The target is human Toll-like receptor 5 (TLR5).

Target sequence: YKYDAYLCFSSKDFTWVQNALLKHLDTQYSDQNRFNLCFEERDFVPGENRIANIQDAIWNSRKIVCLVSRHFLRDGWCLEAFSYAQGRCLSDLNSALIMVVVGSLSQYQLMKHQSIRGFVQKQQYLRWPEDLQDVGWFLHKLSQQI

Starting nanobody, numbered sequentially along the chain: EVQLVESGGGLVQPGGSLRLSCAASGFTFSSYYMGWFRQAPGQEREFVALIAWSGGSTKYSDSAKGRFTISRDNAKNTVYLQMNSLKPEDTGVYFCAAVEDAHNAEQEYDYWGQGTQVTVSS

Backbone model:
């Protein structure tokens, strides 16, 4: 694989993703970081079809990490990308899709969205901690799953 | 239109107390972290306190610990800062701020209030 993980997130979350995840996980942000990550704002080919870029990212990445925030859930494209990634993982018979819930989202609120309902019902997701003192522990746990 | 309106600032003697309030409107208050920042003249804005959306988790700057208490009332869309044992170095404009997704208490926030002046002098 060209990438250790593709990060799928709403563009409205980019500043958060950069500061919360990329600066701590991505090798291009620091040579002390562990992973070669892929994300739209840096790694997509300008002028190419967005669908083609997403498909290439999923095919070229060992893991797919979906950062499910309120912005993600209000972006129909993000939900379609989740469904596409889920279908490709089932085809591969390996669960490469990691779901991370970000923000004040209850299980009831998550269950409203058919695209993610299977993961929510099985509680197959990580939750970004409400208590910011737990962020270091969370980053370690996420790194173990990538 | 998002609005954050601070109130409760004023002039107080060293050792005194003030309670700041910040009334929020135009967004889903209960989904947001709320914070207080302050800025003295000629200084950069600095973090004072943060409270998570449920009210169950708080963080304070070193200078605020033990003297200030952040709280929130989600029914009233209001965040508070109780400031006790005030010192002259606490003087500045206090800003209320809101952010939906947080990673660090000192991060850039989505919305900011206009500020309320706190002056601690004898």
């Amino acid at each position: 694989y060209k990438y250790d993980a593709y990060l799928c997130f709403s563009s409205k979350d980019f500043t958060w993703v950069q500061n919360a995840l990329l600066k701590h996980l991505d090798t291009q942000y620091s040579d002390q970081n562990r992973f070669n990550l892929c994300f739209e704002e840096r790694d997509f080919v300008p002028g190419e079809n967005r669908i083609a870029n997403i498909q290439d990212a999923i095919w070229n990445s060992r893991k797919i990490v979906c950062l499910v925030s309120r912005h993600f859930l209000r972006d129909g494209w993000c939900l379609e990308a989740f469904s596409y990634a889920q279908g490709r993982c089932l085809s591969d018979l390996n669960s490469a899709l990691i779901m991370v819930v970000v923000g004040s989202l209850s299980q009831y609120q998550l269950m409203k969205h058919q695209s993610i309902r299977g993961f929510v019902q099985k509680q197959q997701y990580l939750r970004w901690p409400e208590d910011l003192q737990d962020v270091g522990w969370f980053l370690h746990k996420l790194s173990q799953q990538i | 239109e998002v609005q954050l309106v601070e109130s409760g600032g004023g002039l107080v003697q060293p050792g005194g107390s003030l309670r700041l309030s910040c009334a929020a409107s135009g967004f889903t208050f209960s989904s947001y972290y709320m914070g207080w920042f302050r800025q003295a003249p000629g200084q950069e804005r600095e973090f004072v306190a943060l409270i998570a959306w449920s009210g169950g988790s708080t963080k304070y700057s070193d200078s605020a610990k033990g003297r200030f208490t952040i709280s929130r009332d989600n029914a009233k869309n209001t965040v508070y800062l109780q400031m006790n044992s005030l010192k002259p170095e606490d003087t500045g404009v206090y800003f209320c701020a809101a952010v939906e997704d947080a990673h660090n208490a000192e991060q850039e926030y989505d919305y900011w209030g206009q500020g309320t002046q706190v002056t601690v002098s004898s």

Every structure and outcome here is a computed prediction, not a measurement of binding.

## Round 1: N104D

N104D, in the binder's CDR3, is predicted to strengthen binding, and the variant becomes the current lead. Asparagine and aspartate both only graze target L132. The substitution adds a negative charge with little change in shape, but the contacts do not explain the gain.

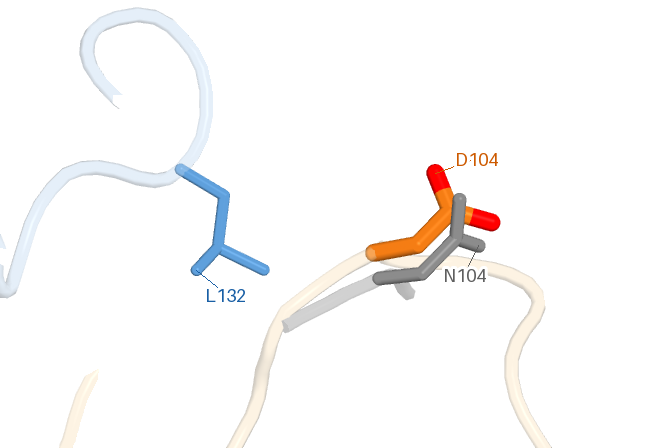
N104D beside target L132, with the old side chain in gray, the new one in orange and target residues in blue. Here and below, any dashes link polar atoms that lie close in one sampled model; some don't hold up in repeat predictions, and the text doesn't count them.

## Round 2: S54T

With S54T in CDR2, computed binding goes down, so serine stays. Binder S54 hydrogen-bonds to target E130 through both backbone and side chain. The variant docks differently, with T54 against target R42. Threonine keeps the hydroxyl, but its extra methyl group may not fit the geometry around E130.

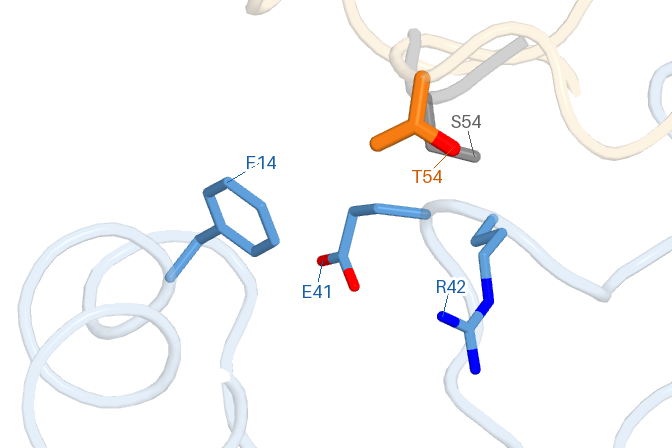
S54T with target F14, E41 and R42, the old binder laid onto the new pose.

## Round 3: D104Q

D104Q gives a far poorer predicted binder and is dropped. The current lead's D104 only brushes target L132, yet with glutamine the nanobody has no reliable placement. The lost charge or the longer side chain could be responsible, perhaps by altering the CDR3 loop.

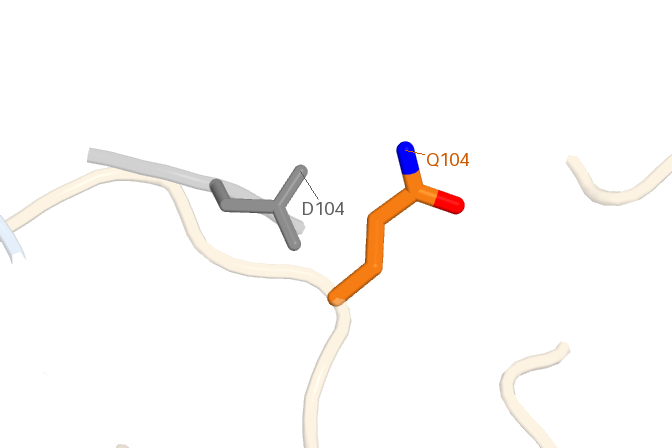
D104Q, the old binder laid onto the new pose, with no target residue near enough to draw.

## Round 4: S57N

Predicted affinity is much lower with S57N in CDR2, and the current lead stands. Binder S57 sits against target D131 and hydrogen-bonds to it, whereas the variant forms no convincing complex. Asparagine can also donate hydrogen bonds, so serine's small size and short reach probably matter.

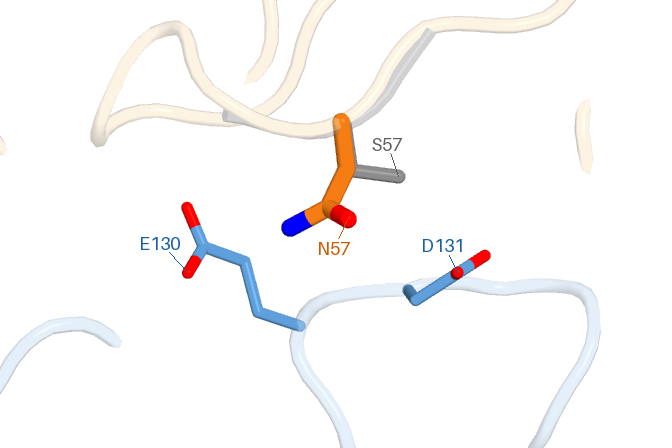
S57N near target E130 and D131.

## Round 5: K59L

K59L, also in CDR2, makes a better predicted binder and is carried forward. Binder K59 has no consistent partner, while L59 rests against Q133 in a target helix. Leucine plausibly covers the nonpolar stem of that glutamine better than a flexible, charged lysine can.

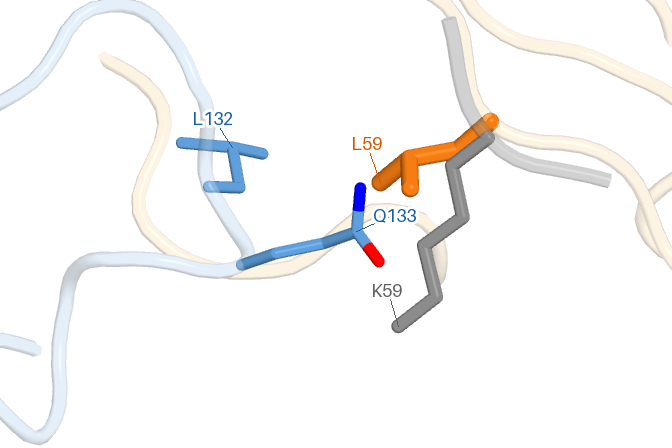
K59L near target L132 and Q133.

## Round 6: W53M

W53M in CDR2 is predicted to weaken binding sharply, so tryptophan remains. Binder W53 lies against the target loop residues G103, S104 and E130. With methionine, the docking becomes uncertain, which suggests that hydrophobic character alone is not enough here.

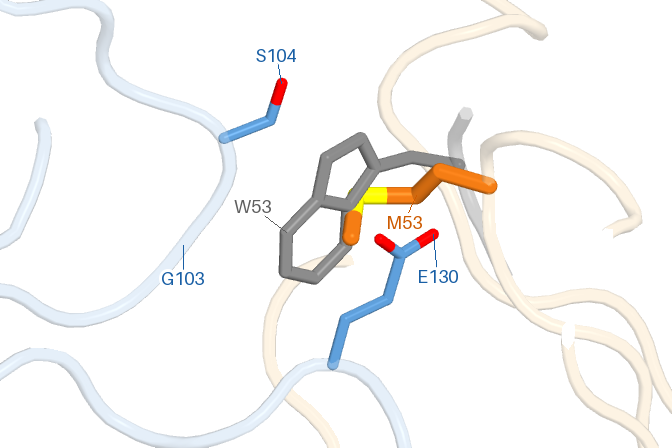
W53M with target G103, S104 and E130.

## Round 7: D104Y

After D104Y in CDR3, computed binding goes down steeply, and aspartate is kept. The faint contact with target L132 gives way to an unresolved binding mode. Like glutamine, tyrosine is larger and uncharged, hinting that this position prefers a short, acidic side chain.

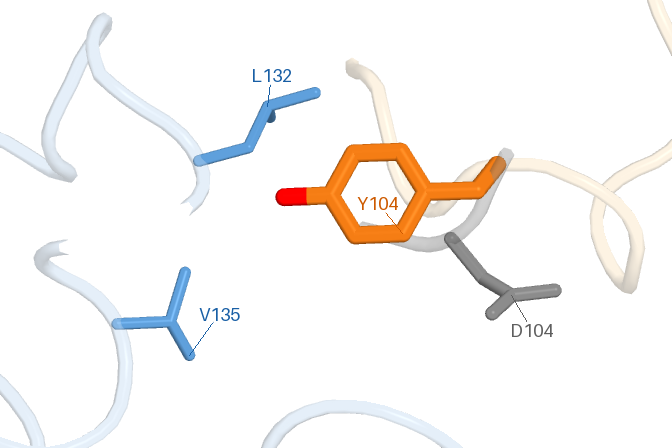
D104Y with target L132 and V135, the old binder laid onto the new pose.

## Round 8: S31W

With S31W in CDR1, predicted affinity is higher, and the variant takes over as the current lead. Before the substitution, binder S31 hydrogen-bonds to target S104. W31 instead leans on target R70, and binder D101 picks up contact with target V102. An aromatic ring is a natural partner for arginine's flat, positive head, and that pairing may outweigh the lost hydrogen bond.

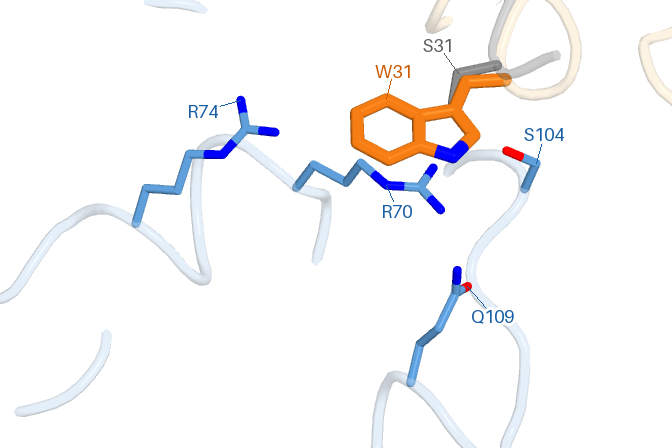
S31W among target R70, R74, S104 and Q109.

## Round 9: S57K and A102W

Together, S57K in CDR2 and A102W in CDR3 produce a much poorer predicted binder, and neither is kept. In the current lead, S57 hydrogen-bonds to target D131, while A102 touches target L132 and makes backbone hydrogen bonds to target W16 and W128. The variant cannot be placed with confidence. Crowding is plausible, since both side chains grow, but their effects cannot be separated.

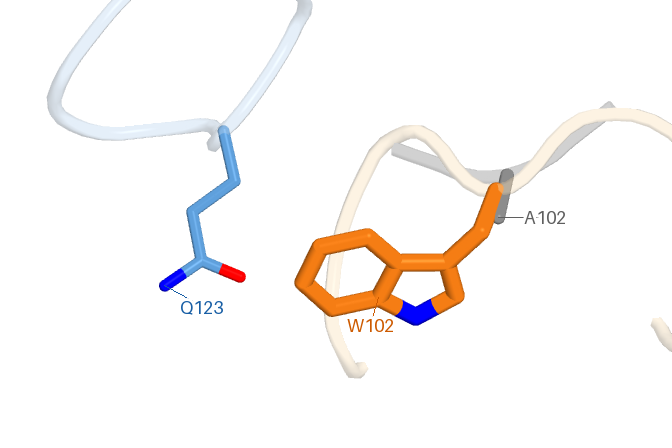
A102W with target Q123, the old binder laid onto the new pose.

## Round 10: W53M

W53M, now in a binder carrying W31, again sends computed binding far down and is set aside. Here binder W53 covers target G103, S104 and E130 and also hydrogen-bonds to E130. The methionine variant has no dependable pose, so W31 does not appear to compensate.

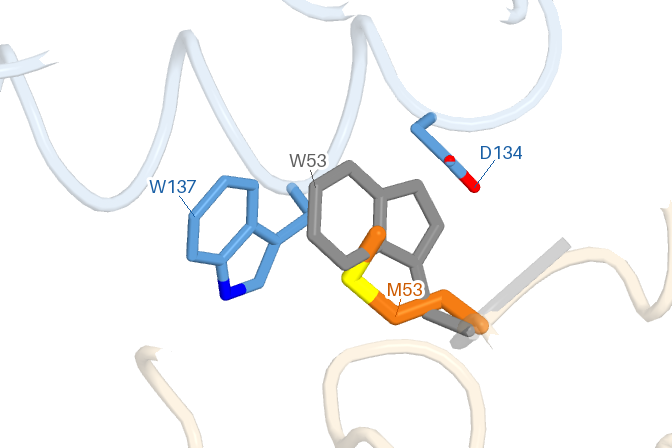
W53M with target D134 and W137, the old binder laid onto the new pose.

## Round 11: A52T and S57Y

The CDR2 pair A52T and S57Y is predicted to weaken binding greatly, leaving the current lead in place. Binder A52 and S57 nestle against target E130 and D131, respectively, and no clear complex emerges once both are enlarged. Round 4 makes position 57 a suspect, although the branched threonine could also contribute.

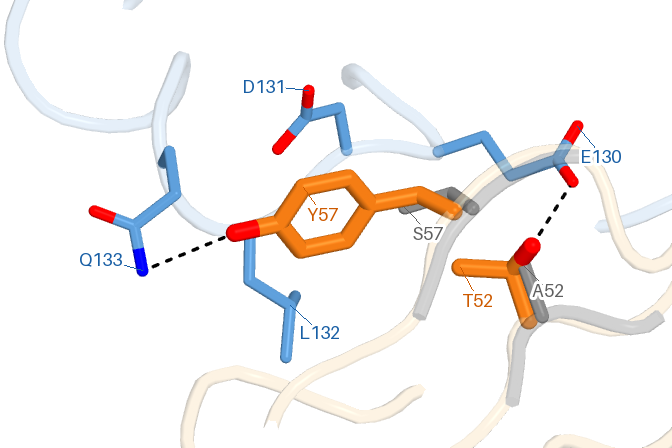
A52T and S57Y beside target E130, D131, L132 and Q133.

## Round 12: A52S and D101Y

A52S in CDR2 and D101Y in CDR3 yield a far better predicted binder, and both enter the current lead. Binder S52 keeps alanine's contact with target E130 and adds a hydrogen bond to it, at little cost in bulk.

Binder D101 touches target W16 and V102 but holds its negative charge near target D13. Y101 removes that likely repulsion, keeps both contacts, extends to target S69 and G103, and hydrogen-bonds to the backbone of target R70. Binder H103 meanwhile loses contact with target W16. Both substitutions make chemical sense, and neither can be credited alone.

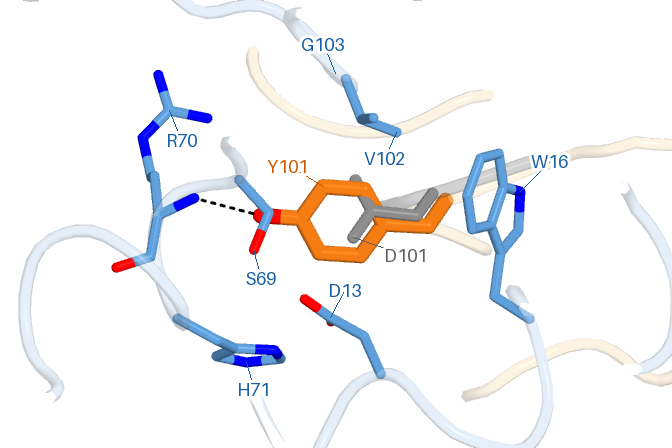
D101Y among target D13, W16, S69, R70, H71, V102 and G103.

## Round 13: S52Y and E100Y

With S52Y in CDR2 and E100Y in CDR3, predicted affinity is far lower, and both are discarded. The current lead has a hydrogen bond from S52 to target E130 and a salt bridge from E100 to target R70. The variant finds no well-defined position, which could reflect crowding at 52, the lost charge at 100, or both.

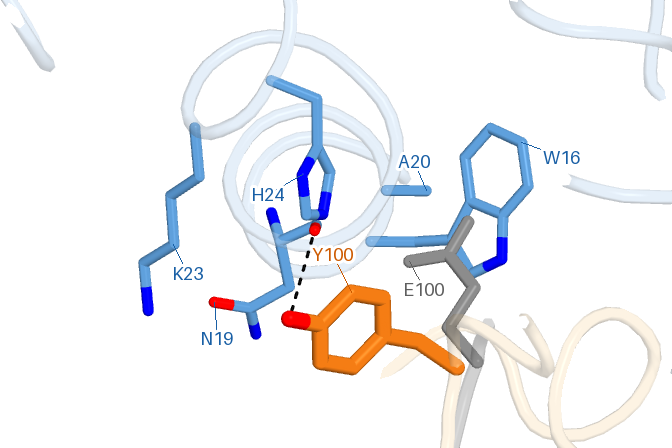
E100Y with target W16, N19, A20, K23 and H24, the old binder laid onto the new pose.

## Round 14: W53N

W53N leaves computed binding about the same, so the current lead keeps tryptophan. Packing against target G103, S104 and E130 is exchanged for a hydrogen bond from N53 to S104, which binder W31 now touches too. Binder S54 loses its backbone hydrogen bond to target E130, and binder S57 its hydrogen bond to target D131. The gains and losses may cancel. Unlike methionine, both tryptophan and asparagine can donate a side-chain hydrogen bond, a possible reason they fare alike.

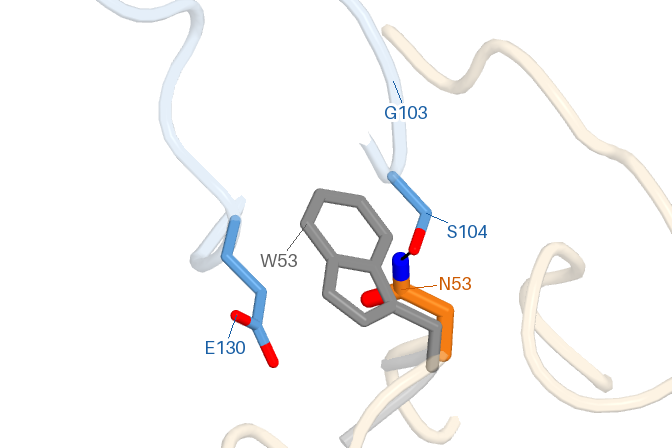
W53N with target G103, S104 and E130.

## Round 15: A102F

A102F in CDR3 is predicted to weaken binding and is not adopted. F102 retains the backbone hydrogen bonds to target W16 and W128 and the contact with target L132, and binder H103 regains contact with W16. However, binder Y33 and L50 come away from L132, and binder L59 from target Q133. The larger ring seems to hold its place at its neighbours' expense.

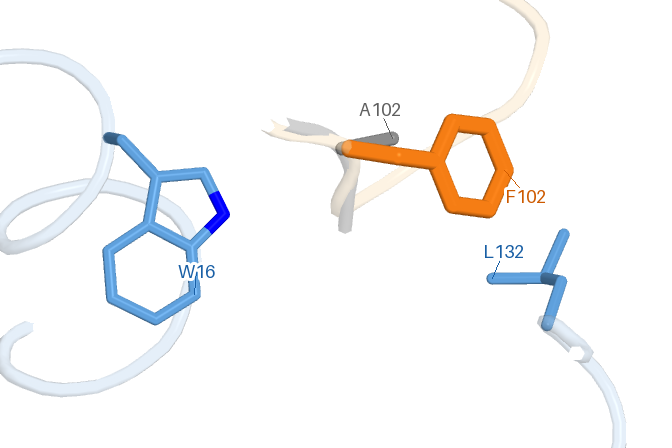
A102F near target W16 and L132.

## The resulting design

The best design is the one from round 12, carrying S31W, A52S, K59L, D101Y and N104D. It is a far better predicted binder than the start, and its interface is modelled with confidence.

Final sequence: EVQLVESGGGLVQPGGSLRLSCAASGFTFSWYYMGWFRQAPGQEREFVALISWSGGSTLYSDSAKGRFTISRDNAKNTVYLQMNSLKPEDTGVYFCAAVEYAHDAEQEYDYWGQGTQVTVSS

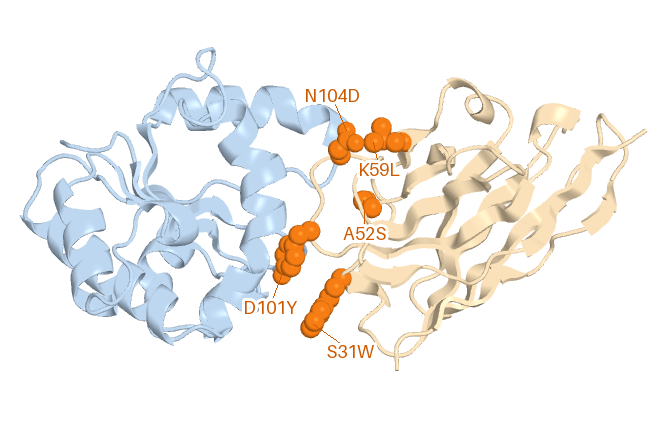
The whole final complex, with the target in pale blue, the binder in pale orange and the side chains that differ from the start as orange spheres.

## What TLR5 wants from a binder

Against target E130 and D131, the predictions favor small hydrogen-bond donors: serines at binder positions 52, 54 and 57, with binder Y33 bonding to the E130 backbone. Next door, they favor nonpolar packing, with binder Y33, L50 and a small A102 sharing target L132, and binder L59 covering target Q133.

Around target R70, the favored partners are an aromatic residue at binder position 31 and a glutamate at 100. Tyrosine at binder position 101, favored together with S52, spans target W16, S69, V102 and G103 without placing an acid near D13. Binder H103 extends the interface to target N19 and A20. Binder position 53 accepts tryptophan or asparagine, and 104 does best with aspartate despite making little contact.

The predictions argue against threonine at 54, asparagine at 57, methionine at 53, a large ring at 102, and glutamine or tyrosine at 104. Larger residues at 52, lysine or tyrosine at 57, and tyrosine at 100 also look unfavorable, although they appear only in paired substitutions.